Substitutions in a nanobody against a helix-turn-helix regulator

The target is a helix-turn-helix transcriptional regulator from Eubacteriales.

Target sequence: MQSYERKQGRQMPQFVQTEQQRELIESLVRELPLYRKKMHMSQAELGDAIGKSRQKISEMERGAAPLGWDTYLAILMVLGAHGVLEPRGRDAERLAATGKLIGGRIRL

Starting nanobody, numbered sequentially along the chain: DVQLQESGGGLVQAGGSLRLSCAASGSTIGKYFIGWWRQAPGKEREFVARISPSGNILLADSVKGRFTISIDSAENTLALQMNRLKPEDTAVYYCFALRGSLYWGQGTQVTVSS

Predicted starting complex, target first:
Amino acid sequence: MQSYERKQGRQMPQFVQTEQQRELIESLVRELPLYRKKMHMSQAELGDAIGKSRQKISEMERGAAPLGWDTYLAILMVLGAHGVLEPRGRDAERLAATGKLIGGRIRL
Amino acid sequence: DVQLQESGGGLVQAGGSLRLSCAASGSTIGKYFIGWWRQAPGKEREFVARISPSGNILLADSVKGRFTISIDSAENTLALQMNRLKPEDTAVYYCFALRGSLYWGQGTQVTVSS
């Protein structure tokens, strides 16, 4: 059970997202309303699951607010817990690429 | 933090019923998305059912009409009533809770003989 919540340590400064992170985030955001529908989950409920307000979720889905890397990882956890990530295709590629960036395998 | 402990597994003949329980401690169960996964030998894990904090229920297609998921707030437990069991339901069943983090129980074995 390796966690990517590593901390630390240190106060997390505002890091510039890499192009790889940005591409993964954008891919997820485009499909987020569909994933919520599959999970029978309102924006408010997704917010509750990851510690964000309904309004913040709405803004992120509309592209009106940025989605940070930590929020992206939290959303992946919620999707994995609901079994809505397909074992092949785009979902699998997203998980593999995310695993490379955090230095480990994502266990969902 | 919440700790989860499953119980109620066992051996049952096809067509029979079992009721699984998941006892939660350390926190109130109703604050979580809480539900069940299962894993049969040699197969990938499979989502079974979940209740949201607002009471919305999601069931996998393979168990709709046969399984019922519920919460007993007074006992702080989650239950899975499994009716008309099939050999394909044979698996270890795991309780999970989700709110900010994902928590798992250790699992309980269900075996359905034909």

All structures and binding effects described here are computed, and only experiments could confirm them.

The first round places S101E in CDR3 of the nanobody, and the variant performs about as well in silico as the starting design. Ser101 only grazes the target's Met77, and glutamate does the same. A hydrogen bond appears elsewhere, between the binder's Asn56 and the target's Glu45, but without a net gain, so the starting design remains the running best.

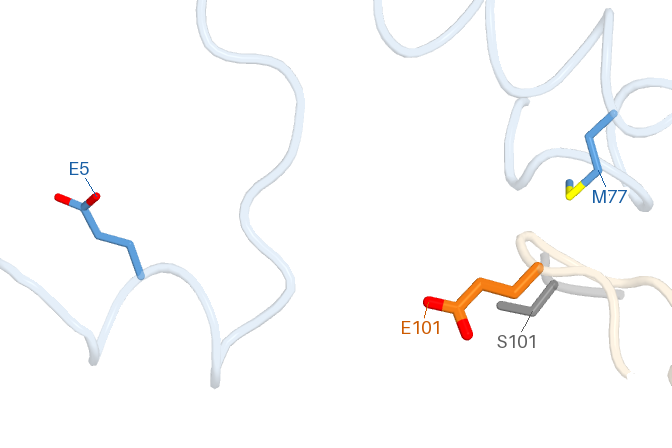
S101E near target Glu5 and Met77, with the old side chain in gray, the new one in orange and target residues in blue. Dashes in these pictures mark polar contacts in a single prediction; some don't hold up in repeat predictions, and the text doesn't count them.

R50T, in CDR2, is predicted to bind far more weakly. The binder's Arg50 hydrogen-bonds to the backbone of target Met39 and to target His82, against which it also packs. With threonine, no reliable binding arrangement emerges. The short side chain probably cannot replace the reach and hydrogen-bond donors of arginine, which stays.

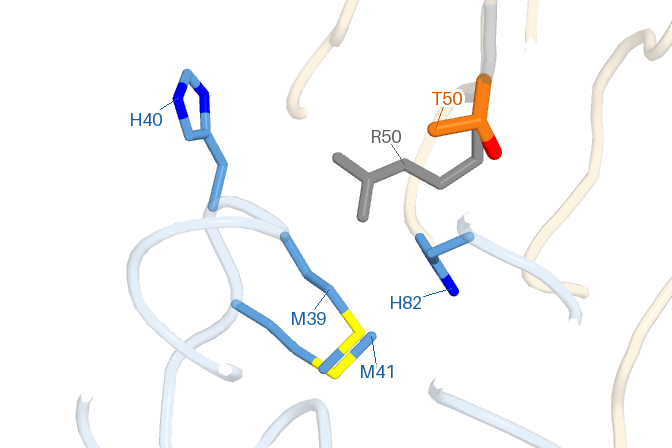
R50T laid onto the earlier design's pose, with target Met39, His40, Met41 and His82.

With S54N, also in CDR2, the nanobody outperforms the starting design in silico and becomes the running best. Ser54 hydrogen-bonds to the target's Glu45, whereas Asn54 hardly meets it, and the binder's Asn56 forms a bond to that carboxylate instead. This arrangement may suit the loop better. However, the same Asn56 bond accompanies S101E without benefit, so the contacts do not fully explain the gain.

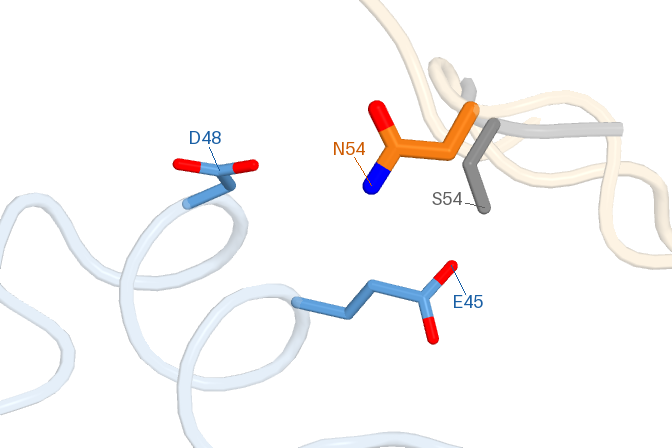
S54N beside target Glu45 and Asp48.

The next round adds L98Y in CDR3, and predicted binding weakens sharply. Leu98 rests against Met77 and Val78, a nonpolar patch on a target helix. The tyrosine variant cannot be placed on the target with confidence, which suggests that a large, rigid ring with a polar tip fits this patch poorly.

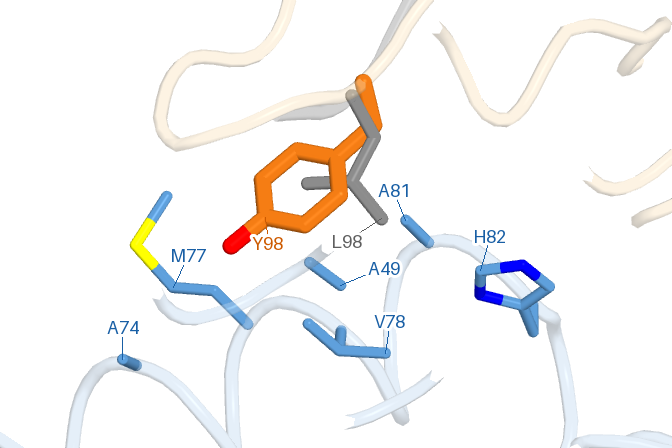
L98Y among target Ala49, Ala74, Met77, Val78, Ala81 and His82.

L98M, at the same position, underperforms the running best in silico, though less severely. Methionine preserves the packing against target Met77 and Val78, so no lost partner accounts for the decline. Its flexible, unbranched chain may fill the space less snugly or cost more to hold still. Leucine is retained.

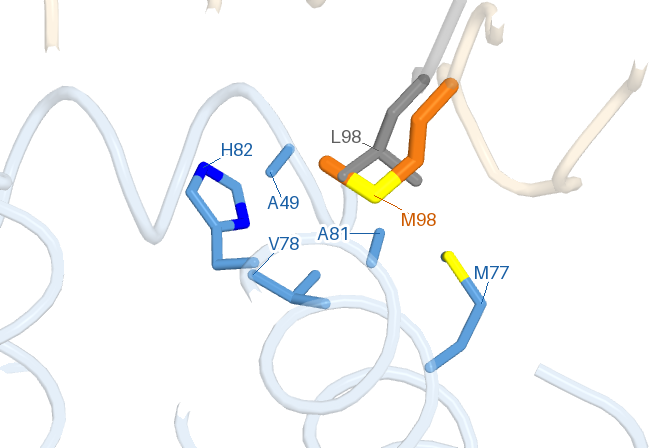
L98M with target Ala49, Met77, Val78, Ala81 and His82.

In CDR2, L58P gives much weaker predicted binding and is dropped. Leu58 lies against the target's Met39 and His40, where a helix gives way to a loop, while the proline variant has no dependable modelled position. Proline shortens the side chain's reach and restricts the backbone, and either effect could be responsible.

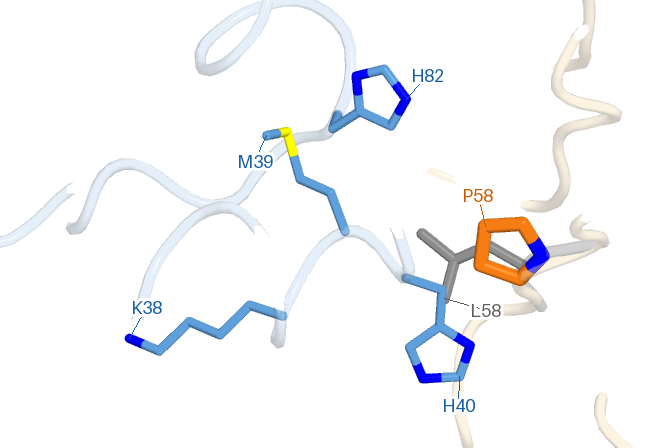
L58P superimposed on the earlier design's pose, with target Lys38, Met39, His40 and His82.

The CDR3 substitution R99Y is predicted to bind more weakly than the running best. Arginine and tyrosine both make only glancing contact with the target's Asp48 and Ala49, so direct contacts leave the result unexplained. One possibility is a longer-range attraction between Arg99 and the acidic target residue, which neutral tyrosine would forfeit. Arginine stays.

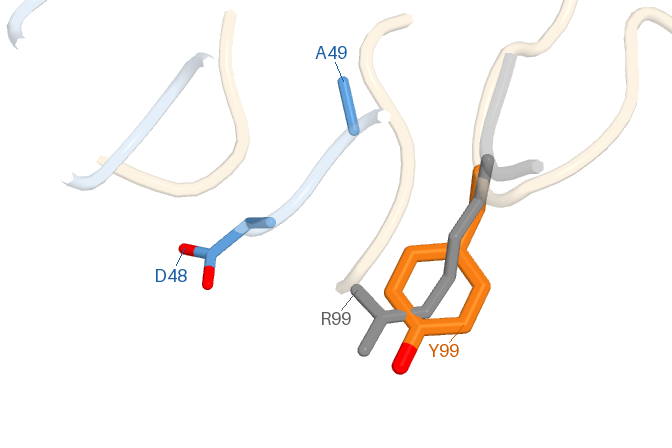
R99Y near target Asp48 and Ala49.

I34M, in CDR1, outperforms the running best in silico and is carried forward with S54N. Neither isoleucine nor methionine keeps a steady contact with the target, so the interface offers no direct explanation. The effect may come from packing within the nanobody, perhaps by adjusting its neighboring Phe33, which sits against target Met41, Glu45 and Ala49.

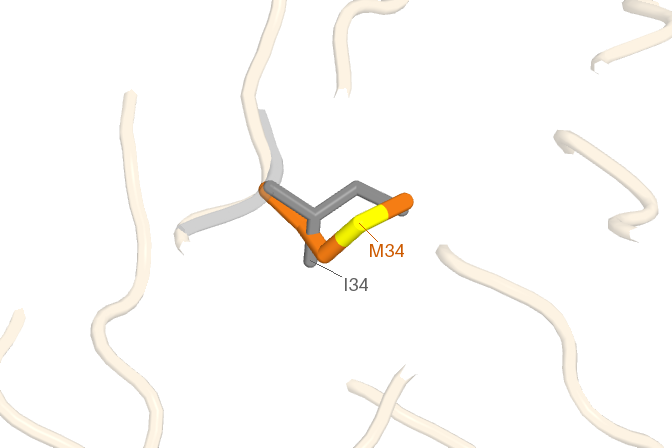
I34M, with no target residue close enough to be drawn.

A return to CDR3 with S101H leaves predicted binding essentially unchanged. Histidine, like the serine it replaces, merely brushes the target's Met77. Its ring apparently finds no useful partner, and the substitution is not kept.

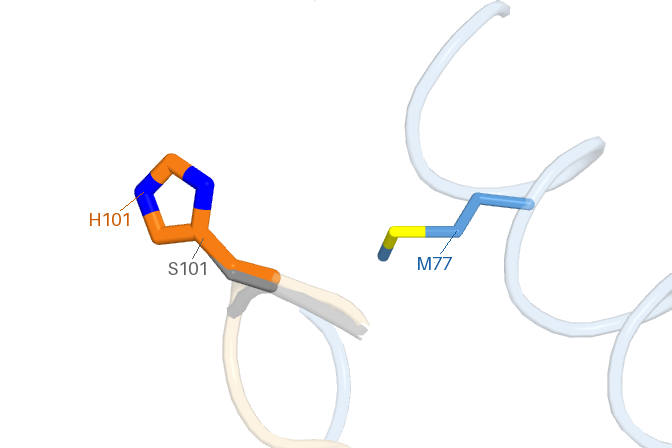
S101H beside target Met77.

I57T, in CDR2, comes out about level with the running best in silico. Both side chains lie at the fringe of the interface, scarcely reaching the target's His40. Exchanging a nonpolar branched residue for a smaller, polar one seems to matter little there, and Ile57 remains.

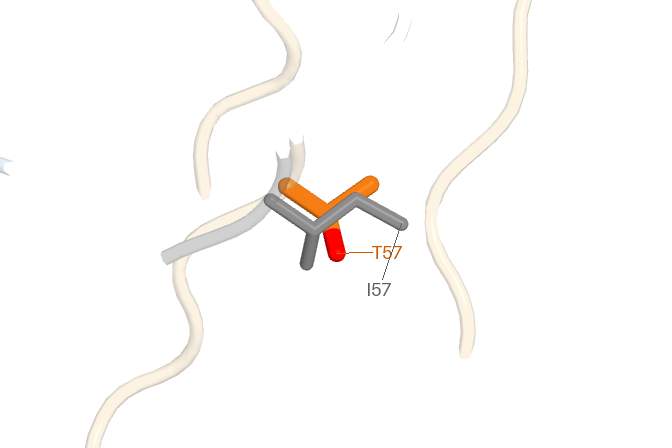
I57T, shown without target residues because none is near enough to draw.

The round with S101A produces no appreciable change in predicted affinity, and the running best stands. Alanine retains the faint contact with target Met77. Since glutamate, histidine and alanine all behave much like serine, the binder's side chain at position 101 probably contributes little to recognition.

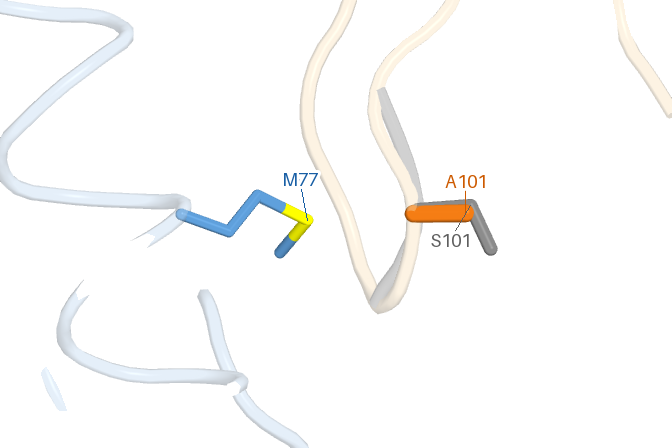
S101A next to target Met77.

L58I underperforms the running best by a wide margin in silico. Isoleucine still packs against target Met39 and His40, so the identity of the partners does not explain the loss. It has the same volume as leucine but branches closer to the backbone, which may alter the fit or strain the local conformation. Taken with L58P, this suggests that the position depends on the particular shape of leucine, which is kept.

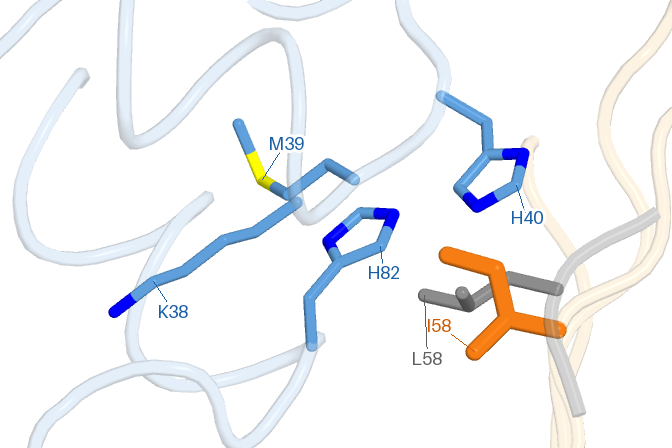
L58I with target Lys38, Met39, His40 and His82.

Introducing L102D into CDR3 yields a variant predicted to bind much more weakly. Leu102 covers Met77 and Ala81, about a turn apart on a target helix, whereas aspartate keeps only the Met77 contact. The likely costs are reduced packing and a charge held against a nonpolar surface, which cannot replace the water that a carboxylate gives up.

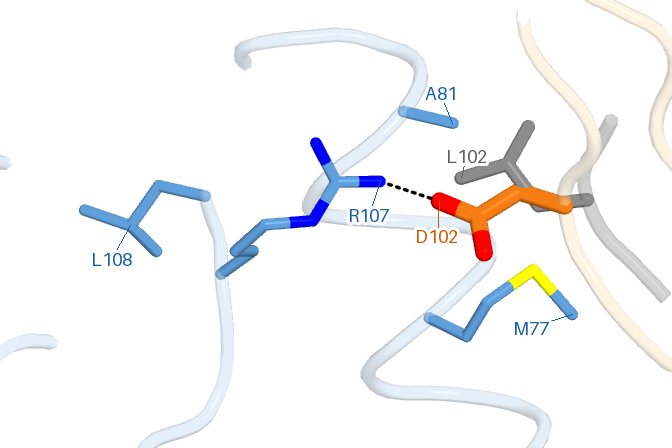
L102D near target Met77, Ala81, Arg107 and Leu108.

L102Y also falls far below the running best in silico. In place of leucine's defined packing against target Met77 and Ala81, the prediction offers no convincing bound arrangement. Tyrosine may be too bulky or too flat for the site. Both results at position 102 are consistent with a preference for a medium-sized aliphatic side chain, and leucine stays.

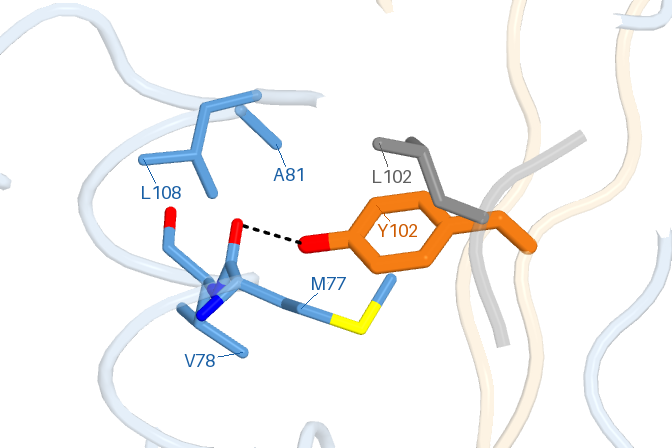
L102Y among target Met77, Val78, Ala81 and Leu108.

With L98T, the nanobody is predicted to bind far more weakly. Thr98 gives up leucine's contacts with target Met77 and Val78 and meets Ala81 instead. Elsewhere, the binder's Phe33 gains packing against target His82, and its Phe96 against target Ala81. These contacts may reflect an interface shifting around a smaller, more polar residue, and they do not make up for the loss. Leu98 is again retained.

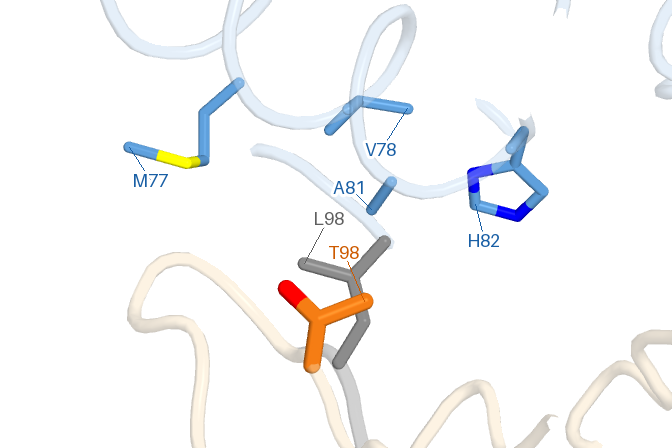
L98T beside target Met77, Val78, Ala81 and His82.

G100L, in CDR3, is predicted to bind more tightly and becomes the running best. Gly100 forms a hydrogen bond from its backbone to that of the target's Ala49. Leucine preserves this bond and adds packing against target Ile50. The gain plausibly comes from covering a nonpolar surface that glycine cannot reach, at a position already held by its backbone.

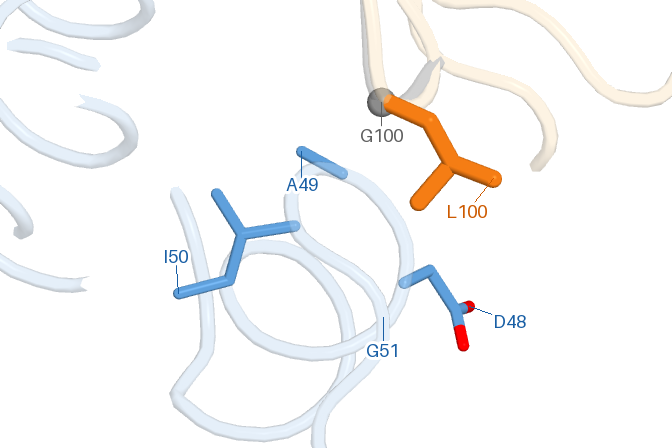
G100L with target Asp48, Ala49, Ile50 and Gly51.

The best design overall is S54N+I34M+G100L. It far outperforms the starting nanobody in silico, although confidence in its predicted interface is only moderate.

Final sequence: DVQLQESGGGLVQAGGSLRLSCAASGSTIGKYFMGWWRQAPGKEREFVARISPNGNILLADSVKGRFTISIDSAENTLALQMNRLKPEDTAVYYCFALRLSLYWGQGTQVTVSS

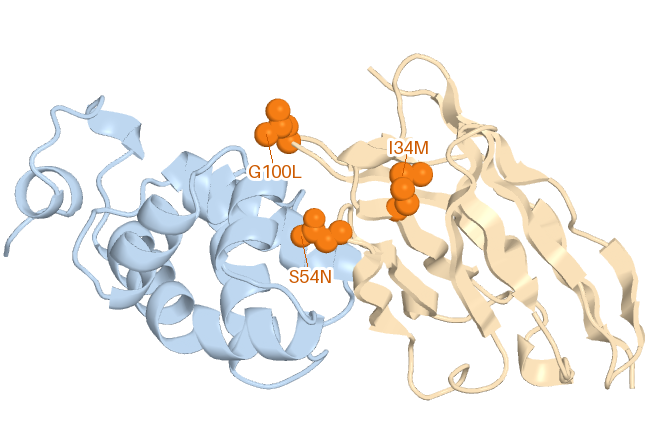
The whole final complex, with the target in pale blue, the binder in pale orange and the side chains of S54N+I34M+G100L as orange spheres.

Against this target, the predictions favor a binder that covers nonpolar helical surfaces with well-fitted aliphatic side chains. In CDR3, Leu98 meets target Met77 and Val78, Leu102 meets target Met77 and Ala81, and Leu100 packs against target Ile50 while keeping a backbone hydrogen bond to target Ala49. In CDR2, Leu58 plays a similar part against target Met39 and His40.

The favored polar contacts center on CDR2, where the long side chain of Arg50 links the target's Met39 backbone and His82, and Ser52 and Asn56 donate hydrogen bonds to the target's Glu45. Asparagine at binder position 54 and methionine at 34 are preferred despite little or no direct contact. Other binder residues complete the modelled interface, although no substitution tests them: Phe33 lies against target Met41, Glu45 and Ala49, Trp37 against target Ala81 and Gly83, Phe47 against target His82, and Arg45 and Trp104 against target Leu108.

The predictions disfavor trading the binder's Arg50 for threonine or its Arg99 for tyrosine, and they disfavor tyrosine or the short polar residues tried at positions 98 and 102. Even conservative replacements of leucine, by isoleucine at 58 or methionine at 98, weaken predicted binding. Binder positions 57 and 101 tolerate the substitutions tried but gain nothing from them.